Biochemist: Let's begin with the two chains. The target is the nucleoid-associated protein YbaB from Roseimaritima, possibly only one domain of it: MFKFGSIASMMGGLQKLPEAMAEMTEQLRNETFGVSAGDGAVTAVFNGLGDMLSIQFDSQQHADEQLQIWIREVCNQGHVEAKQKFAEAMQGVTNELKLDGLPGMDGALASLTGG
The binder is a nanobody, numbered here simply along its chain: QVQLVESGGGLVQAGDSLRLSCAASGRNAVLIGMAWFRQAPGKEREFVAAINLFDDSTYYADSVRGRFTISKDNAKNTVNLRMNSLKSEDTAIYYCAASLIFRGGRYGLEGEYDYWGQGTQVTVSS

Modelled complex:
């Protein structure tokens, strides 16, 4: 049985990758999520690309040193969550395009994302 | 973790106005979206209105646009639905819903919401 169709399907997936990546990036840009520290004393909002869209805190309720700690925590939390969202979105793209079974694909995709 | 409590429902006459409120409590520091859905007897639950709590963008089902207004009250940590020019077809149980993520274009989908209230009855008599 000749399986030429499976090879053609994989090449078709690779051809669609740049457009799928652009679409994924725009979807992540339009997603928003929040993070907090200190039981809500500091909150921040990020998009799915990891841009911090806002940060809020009340400087008169807490010592500067404590606020600095919580601010660092929300920045780091937002970064971690955005990386997870990107990885999940990337996994979805490779799965939909039937690319996740190819040897070395994870490394190739990391190269394409500048990572 | 997050509890949503609706209030303000009741019996009104057609043409009247009514204001629903949804209070969020518990660990709710980072809710990003809130919405109202409704379910009339014998029908599936349908989207009514949503608000993005970050940028205050509002969204409405066509059947209520121009009559209903969703807004937030940061001082009371609540989201309100002001319903004007009520019709008998607005009779339903109204549910408040909240989300940790807001995705444009998906705000009308029940699956996008992480928390739900128990609902409040609105009855509009002619």
């Amino acid at each position: 049985m000749f399986k030429f169709g499976s090879i053609a399907s994989m090449m078709g997936g690779l051809q669609k990758l740049p457009e799928a990546m652009a679409e994924m990036t725009e979807q992540l840009r339009n997603e928003t999520f929040g993070v907090s520290a200190g039981d809500g004393a500091v909150t921040a909002v990020f998009n799915g690309l990891g841009d911090m869209l806002s940060i809020q805190f009340d400087s008169q309720q807490h010592a500067d040193e404590q606020l600095q700690i919580w601010i660092r925590e929300v920045c780091n939390q937002g970064h971690v969550e955005a990386k997870q969202k990107f990885a999940e979105a990337m996994q979805g793209v490779t799965n939909e395009l039937k690319l996740d079974g190819l040897p070395g694909m994870d490394g190739a995709l990391a190269s394409l994302t500048g990572g | 973790q997050v509890q949503l409590v609706e209030s303000g429902g009741g019996l009104v006459q057609a043409g009247d106005s009514l204001r629903l409120s949804c209070a969020a409590s518990g660990r709710n520091a980072v809710l990003i979206g809130m919405a109202w859905f409704r379910q009339a007897p014998g029908k599936e639950r349908e989207f009514v209105a949503a608000i993005n709590l970050f940028d205050d963008s509002t969204y409405y089902a066509d059947s209520v646009r121009g009559r209903f207004t969703i807004s937030k009250d940061n001082a009371k940590n609540t989201v309100n639905l002001r319903m004007n020019s009520l019709k008998s077809e607005d009779t339903a149980i109204y549910y408040c819903a909240a989300s940790l993520i807001f995705r444009g274009g998906r705000y009308g989908l029940e699956g996008e919401y992480d928390y739900w209230g128990q609902g409040t009855q609105v009855t509009v008599s002619s």
Where on the target does it sit?

Structural biologist: On a strand running from T32 to S36, with T43, V45, L53 and S54 on neighboring strands. N30 and K85 come from helices, and E31, D39 and G40 from loops. The middle is mostly greasy, around F33, V45 and L53, and charge lies at the edge in E31, D39 and K85.

Biochemist: And the binder's side of it?

Structural biologist: In CDR1, V30 packs against G34 and V35, and I32 against T32, F33 and V45. In CDR2, F54 covers V45, L53 and S54. In CDR3, I101 leans on K85, F102 pairs backbone to backbone with T32, and R103 forms a salt bridge with E31. None of this is measured: the structures are modelled, and every verdict on binding is a computed one, from how a structure prediction model rated the interface. A variant becomes the reference only if it is predicted to beat the current one.

Biochemist: Trial 1 makes three substitutions: N to F at position 28, I to V at position 101 and F to W at position 102. N28 has no steady contact, I101 packs on the target's K85, and F102 holds T32 through its backbone. Is this variant predicted to improve on the starting design?

Structural biologist: Yes, it is predicted to be an improvement, and all three changes carry into the reference. F28 now grazes S36, V101 lightly touches E31, T32, F33 and K85, and W102 keeps the backbone hydrogen bond. R103 also comes near K85, a like charge that should not help. Perhaps the added greasy surface at 28 contributes, but the three changes can't be separated.

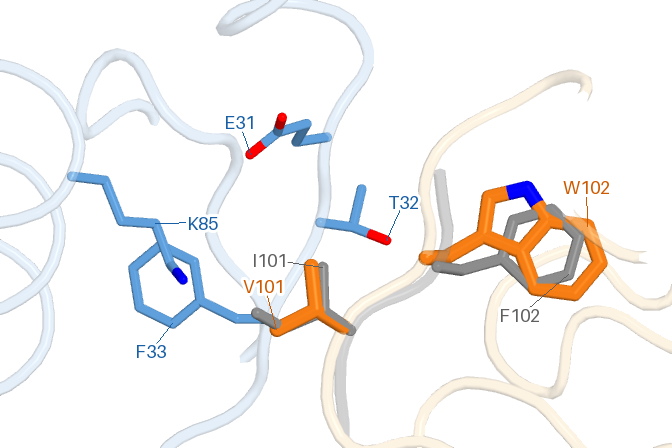
I to V at position 101 and F to W at position 102, with the target's E31, T32, F33 and K85; old side chains are gray, new ones orange and target residues blue. Only one of the repeated predictions is pictured each time, with dashes for its possible hydrogen bonds; some don't hold up in repeat predictions, and the text doesn't count them.

Biochemist: Trial 2 combines F to I at position 54, L to R at position 100 and G to L at position 104. F54 packs on V45 and L53, L100 brushes T32, F33 and G34, and G104 brushes N30. My colleague thinks this variant should bind more poorly than the reference. Do the predictions agree?

Structural biologist: They do, and by a wide margin: binding is predicted to be far worse. The model finds no placement it trusts, so there are no new contacts to read. One plausible factor is the charge that arginine brings to a spot where leucine met mostly uncharged residues, though any of the three could be at fault.

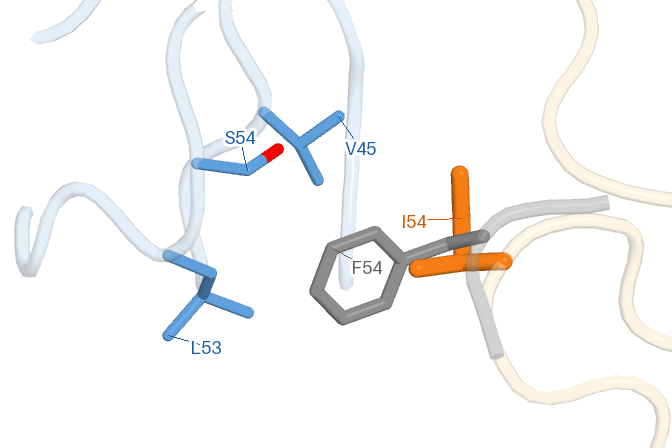
F to I at position 54, beside the target's V45, L53 and S54.

Biochemist: Trial 3 goes back to the reference and changes V to T at position 30 and L to V at position 100. V30 packs on G34 and V35, and L100 skims T32, F33 and G34. Is binding predicted to improve or worsen?

Structural biologist: To worsen, by a large amount. Again the pose is too uncertain to give contacts. Threonine is about valine's size but more polar, which may suit V35 less well; the shorter side chain at 100 could matter just as much.

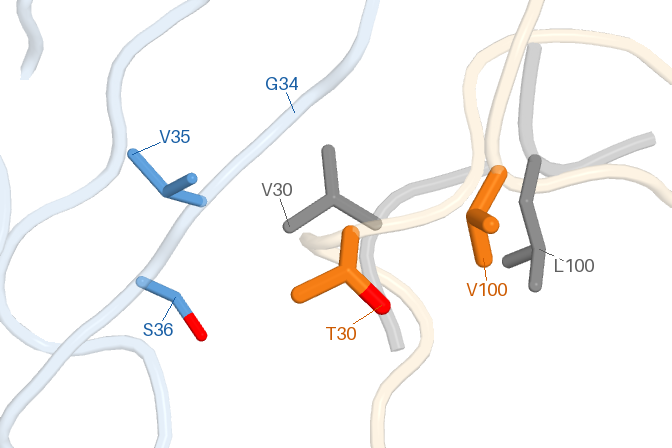
V to T at position 30 and L to V at position 100, with the target's G34, V35 and S36.

Biochemist: Trial 4 is a single substitution, L to F at position 100, where leucine makes those same light contacts with T32, F33 and G34. Is it a predicted improvement over the reference?

Structural biologist: No, it is a predicted step backward, though not a collapse. F100 lightly touches the same three residues, so the contacts don't explain the loss.

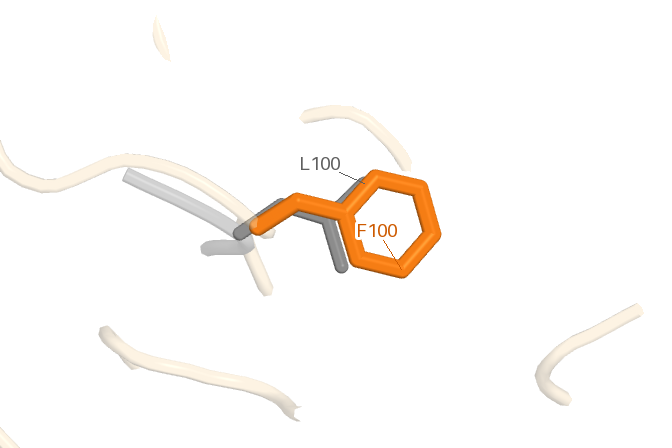
L to F at position 100, with no target residue close enough to be drawn.

Biochemist: Trial 5 is F to D at position 28. The phenylalanine only grazes S36. Is my colleague right to expect weaker binding than the reference?

Structural biologist: Not according to the model, which predicts comparable binding. The reference keeps F28. D28 has no steady contact with the target, which suggests that the light touch on S36 was worth little in this context.

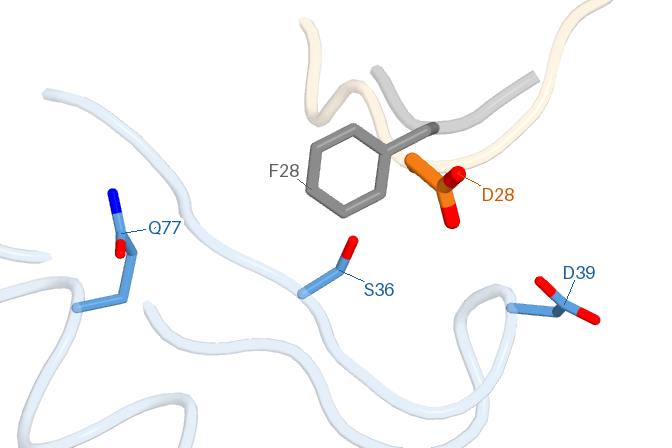
F to D at position 28, near the target's S36, D39 and Q77.

Biochemist: Trial 6 pairs F to N at position 54 with W to F at position 102. F54 packs on V45 and L53; W102 has its backbone hydrogen bond with T32. Better or worse, by prediction?

Structural biologist: Worse. N54 still packs on V45 but loses L53, while F102 keeps the backbone bond and V101 now packs on E31. A small polar side chain probably covers the greasy V45 and L53 less well than phenylalanine, but the change at 102 may share the blame.

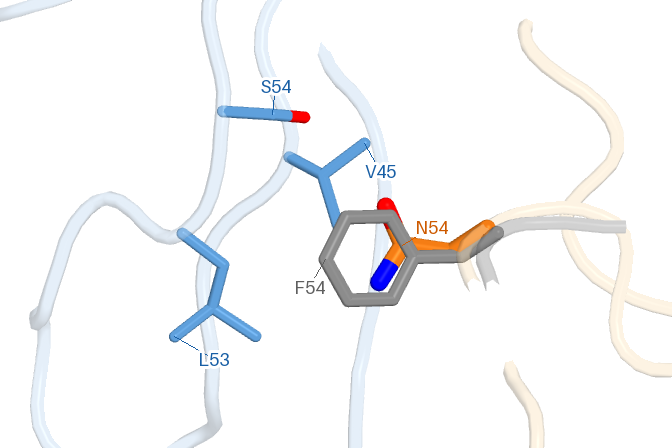
F to N at position 54, with the target's V45, L53 and S54.

Biochemist: Trial 7 has I to F at position 32, F to D at position 54 and W to N at position 102. I32 packs on T32, F33 and V45, F54 on V45 and L53, and W102 bonds to T32 through its backbone. Does the model favor this over the reference?

Structural biologist: No, it is predicted to be far worse, with no dependable pose. Aspartate would set a negative charge against V45 and L53, a likely penalty, though the trial can't isolate it.

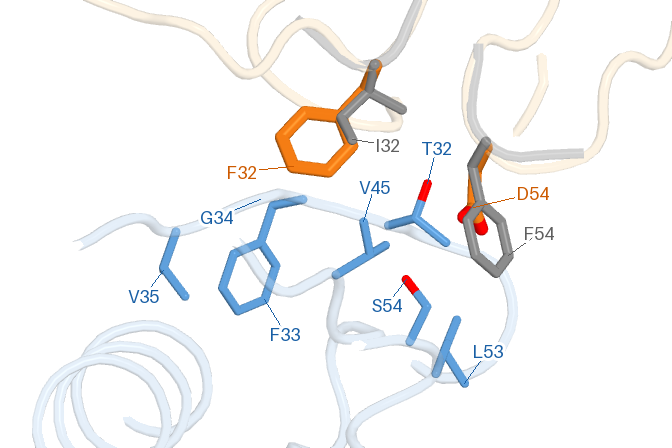
I to F at position 32 and F to D at position 54, laid onto the earlier design's pose, with the target's T32, F33, G34, V35, V45, L53 and S54.

Biochemist: Trial 8 also has I to F at position 32, now with L to T at position 100. The isoleucine packs on T32, F33 and V45, and the leucine skims T32, F33 and G34. My colleague expects poorer binding than the reference. Your view?

Structural biologist: The prediction sides with your colleague, and the drop is large. The model can't place the variant reliably. Threonine is smaller and more polar than leucine, which may weaken that contact, but phenylalanine at 32 is equally suspect.

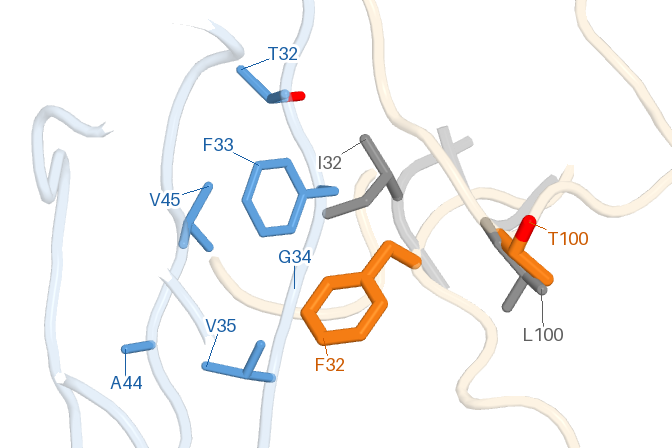
I to F at position 32 and L to T at position 100, with the target's T32, F33, G34, V35, A44 and V45.

Biochemist: Trial 9 makes V to F at position 30, F to W at position 54 and G to N at position 104. V30 packs on G34 and V35, F54 on V45 and L53, and G104 brushes N30. Is binding predicted to gain or suffer?

Structural biologist: It suffers badly in the prediction, and no pose stands out. All three side chains grow, so crowding is a reasonable guess, but nothing shows which one matters.

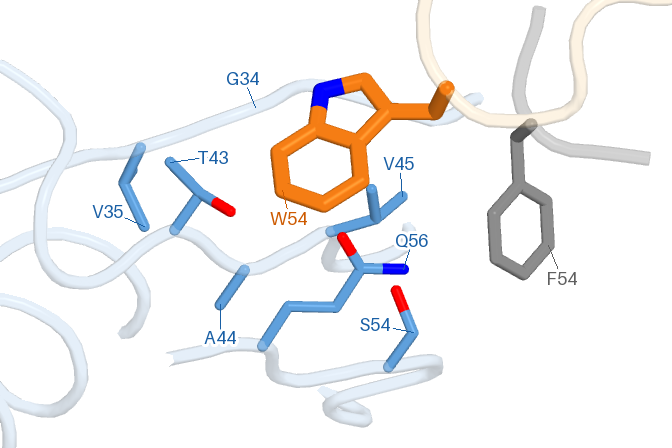
F to W at position 54, with the target's G34, V35, T43, A44, V45, S54 and Q56.

Biochemist: Trial 10 takes F to L at position 54, V to A at position 101 and W to Q at position 102. F54 covers V45 and L53, V101 lightly touches E31, T32, F33 and K85, and W102 has the backbone bond to T32. Is this a predicted advance on the reference?

Structural biologist: No, the model ranks it far behind, without a clear pose. Leucine is still greasy, but lacks the flat ring that may help cover V45 and L53. Losses at 101 or 102 could equally be responsible.

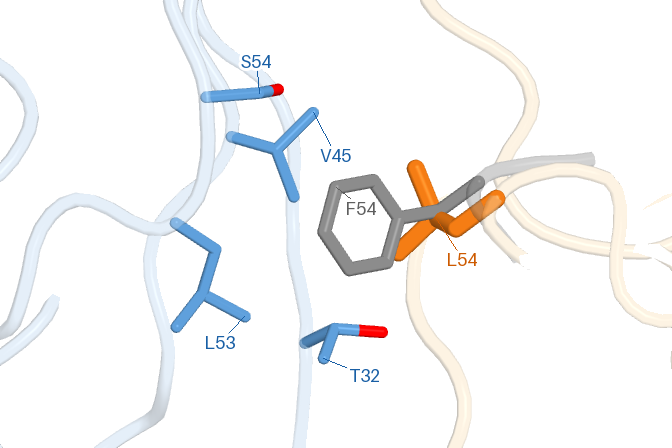
F to L at position 54, with the target's T32, V45, L53 and S54.

Biochemist: Trial 11 is I to K at position 32 with G to S at position 104. I32 packs on T32, F33 and V45, and G104 just meets N30. Would you agree with my colleague that this should bind less well than the reference?

Structural biologist: Yes, the predicted loss is large, and the pose is unresolved. Lysine would bring a positive charge to the greasy F33 and V45, which is the likelier problem, although serine was not tested alone.

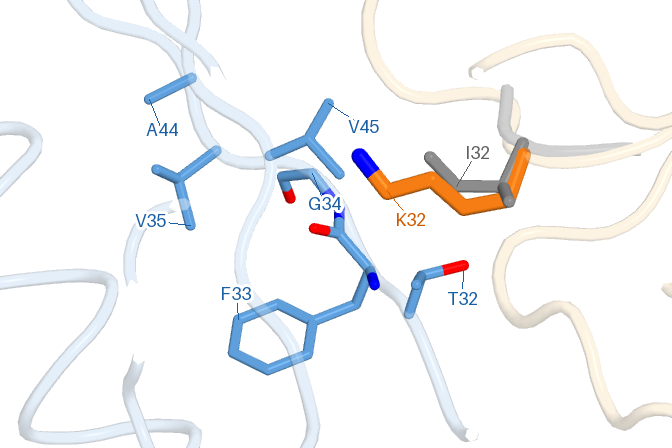
I to K at position 32, laid onto the earlier design's pose, with the target's T32, F33, G34, V35, A44 and V45.

Biochemist: Trial 12 stays within CDR3: V to N at position 101, W to Q at position 102 and R to Y at position 103. V101 touches E31, T32, F33 and K85 lightly, W102 bonds to T32 by its backbone, and R103 has the salt bridge with E31 while sitting near K85. Does the model expect a gain or a loss?

Structural biologist: A heavy loss, with no settled pose. Tyrosine lacks the positive charge that pairs with E31, so losing the salt bridge is a natural suspect, but three neighbors changed at once.

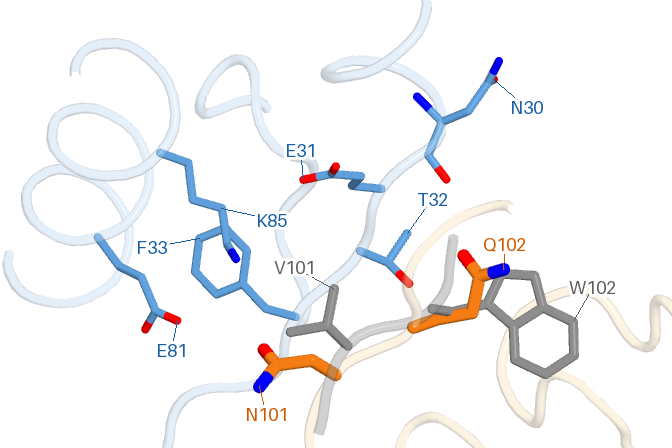
V to N at position 101 and W to Q at position 102, with the target's N30, E31, T32, F33, E81 and K85.

Biochemist: Trial 13 is L to S at position 100 alone, where leucine lightly meets T32, F33 and G34. Is this variant predicted to beat the reference?

Structural biologist: No, it is predicted to be worse. S100 still brushes the same three residues, and V101 now packs on E31. Both the bulkier phenylalanine and the smaller serine lose here, so leucine's size and shape may simply fit best.

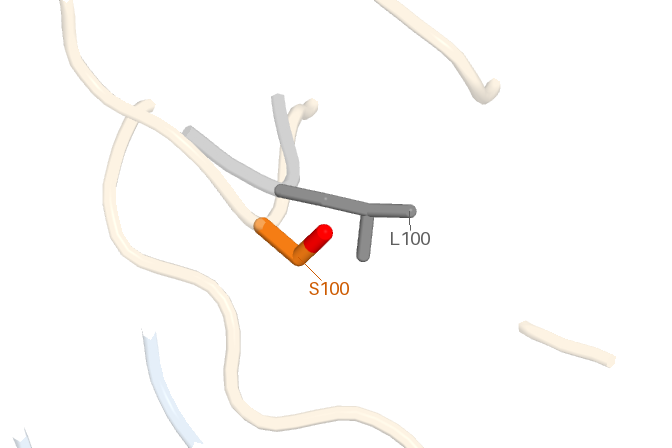
L to S at position 100, with no target residue close enough to be drawn.

Biochemist: Trial 14 combines F to L at position 28, I to Y at position 32 and V to K at position 101. F28 grazes S36, I32 packs on T32, F33 and V45, and V101 touches E31, T32, F33 and K85. My colleague bets on weaker binding than the reference. Is that what the model says?

Structural biologist: It is, and much weaker. The model commits to no pose. K101 would put a positive charge near the target's K85, a probable repulsion, yet tyrosine at 32 could be just as harmful.

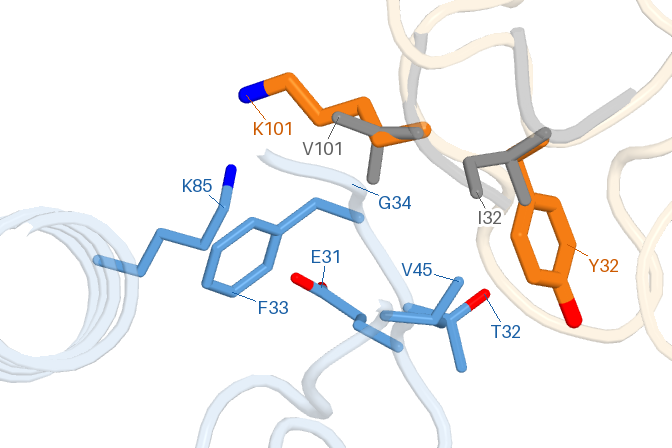
I to Y at position 32 and V to K at position 101, laid onto the earlier design's pose, with the target's E31, T32, F33, G34, V45 and K85.

Biochemist: Trial 15 is a lone G to P at position 104. The glycine barely meets N30. Does the substitution help or hurt, by prediction?

Structural biologist: It helps: the variant is predicted to bind better, and P104 joins the reference. The proline packs on N30, where glycine has no side chain to offer. Its rigidity may also steady the loop.

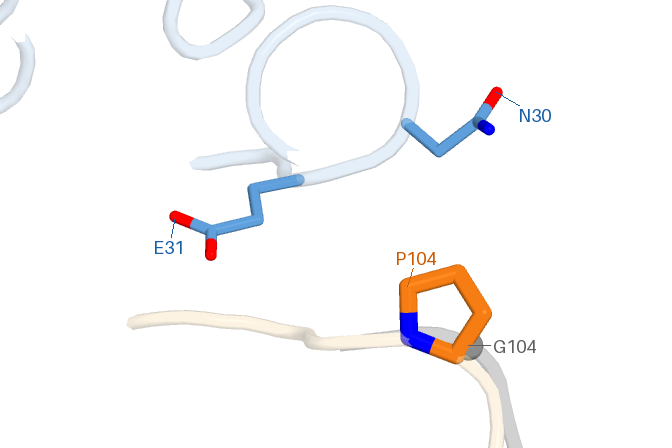
G to P at position 104, with the target's N30 and E31.

Biochemist: Trial 16 builds on that with F to Y at position 28 and I to W at position 32. F28 now lightly touches S36 and D39; I32 packs on T32, F33 and V45. Is it a predicted improvement?

Structural biologist: No, it falls far behind the reference in the prediction, and the pose can't be trusted. Tryptophan is much bulkier than isoleucine and may not fit against F33 and V45, though tyrosine at 28 changed too.

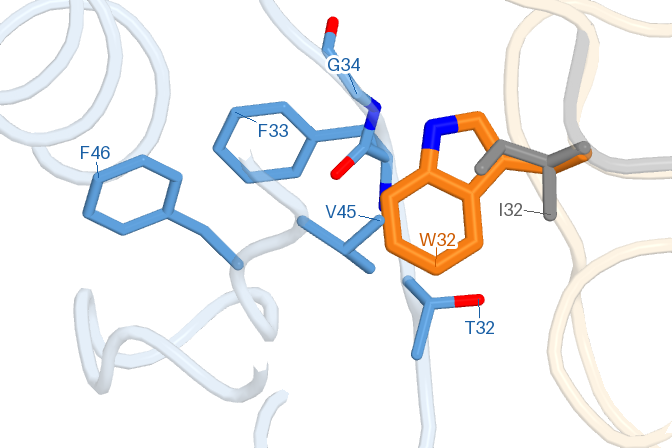
I to W at position 32, laid onto the earlier design's pose, with the target's T32, F33, G34, V45 and F46.

Biochemist: Trial 17 sets F to Y at position 28, I to T at position 32 and V to A at position 101. F28 brushes S36 and D39, I32 packs on T32, F33 and V45, and V101 lightly touches E31, T32, F33 and K85. Is my colleague right that it should bind more poorly than the reference?

Structural biologist: Right, by prediction, though this one keeps a readable pose. Y28 gains a backbone hydrogen bond to S36 and packs on D39, and R103 moves away from K85. But the binder's T32 packs only on F33, and A101 loses E31. The smaller, more polar threonine probably gives up greasy contact that the gains at 28 don't repay.

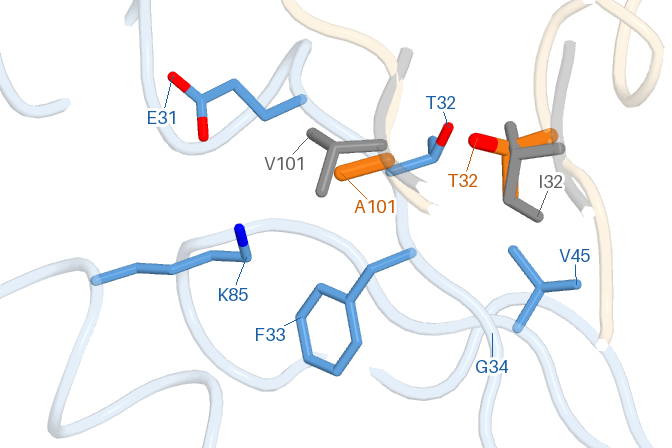
I to T at position 32 and V to A at position 101, with the target's E31, T32, F33, G34, V45 and K85.

Biochemist: Trial 18 is I to M at position 32 and G to Y at position 108. I32 packs on T32, F33 and V45, while G108 has no steady contact. Better or worse than the reference?

Structural biologist: Better, by prediction, so both changes are carried forward. M32 keeps all three contacts, and Y108 still touches nothing steadily. F28 now packs on S36, G40 and T43, while V30 loses V35. Methionine is greasy and flexible, which may let it settle there, but the trial doesn't separate it from Y108.

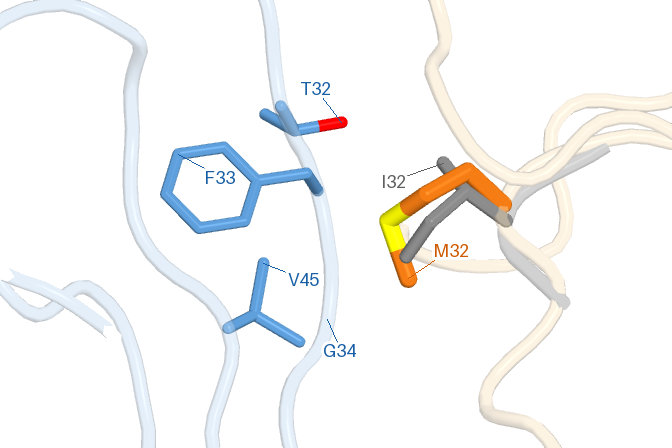
I to M at position 32, with the target's T32, F33, G34 and V45.

Biochemist: So which design finishes as the overall best?

Structural biologist: The one from trial 18, which is predicted to be far better than the start, with a moderately confident interface. It carries F28, M32, V101, W102, P104 and Y108: QVQLVESGGGLVQAGDSLRLSCAASGRFAVLMGMAWFRQAPGKEREFVAAINLFDDSTYYADSVRGRFTISKDNAKNTVNLRMNSLKSEDTAIYYCAASLVWRPGRYYLEGEYDYWGQGTQVTVSS

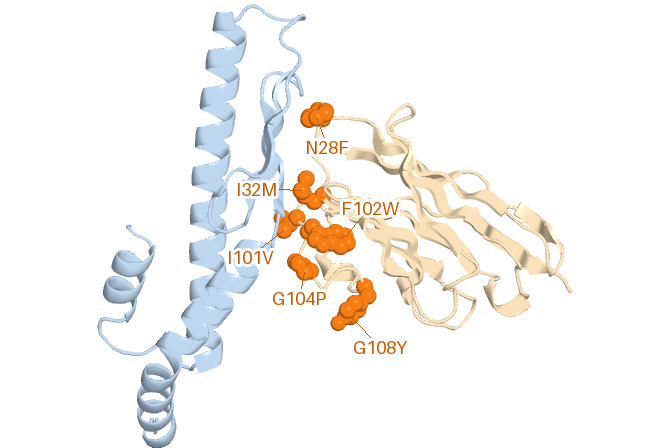
The whole final complex, with the target pale blue, the binder pale orange and the side chains that differ from the start shown as orange spheres.

Biochemist: What does this target want from a binder, then?

Structural biologist: The predictions favor a greasy center with a charged edge. Position 32 wants a greasy, unringed side chain against T32, F33 and V45: isoleucine serves and methionine looks at least as good, while phenylalanine, tyrosine, tryptophan, lysine and threonine all sit in losing variants. Position 54 is best left as phenylalanine over V45 and L53, since every replacement came in a losing combination. Valine at 30 is the safe choice for the same reason.

Biochemist: And CDR3?

Structural biologist: Leucine at 100 has the firmest support, because phenylalanine and serine each lost there on their own. Proline at 104 also earned its place alone, by packing on N30. Arginine at 103 suits E31, and keeping it is prudent, though it was replaced only once, alongside other changes. At 101, a small greasy valine is reasonable; at 102, tryptophan goes with the backbone bond to T32, but phenylalanine forms that bond too. The evidence at both is tangled.

Biochemist: That leaves 28 and 108.

Structural biologist: Phenylalanine at 28 ends up packing on S36, D39, G40 and T43, yet aspartate matched it in an earlier reference, so its value may depend on context. The benefit of tyrosine at 108 is unproven. Above all, the predictions advise against putting charge or extra polarity against F33, V45 and L53, and against changing several contact positions at once.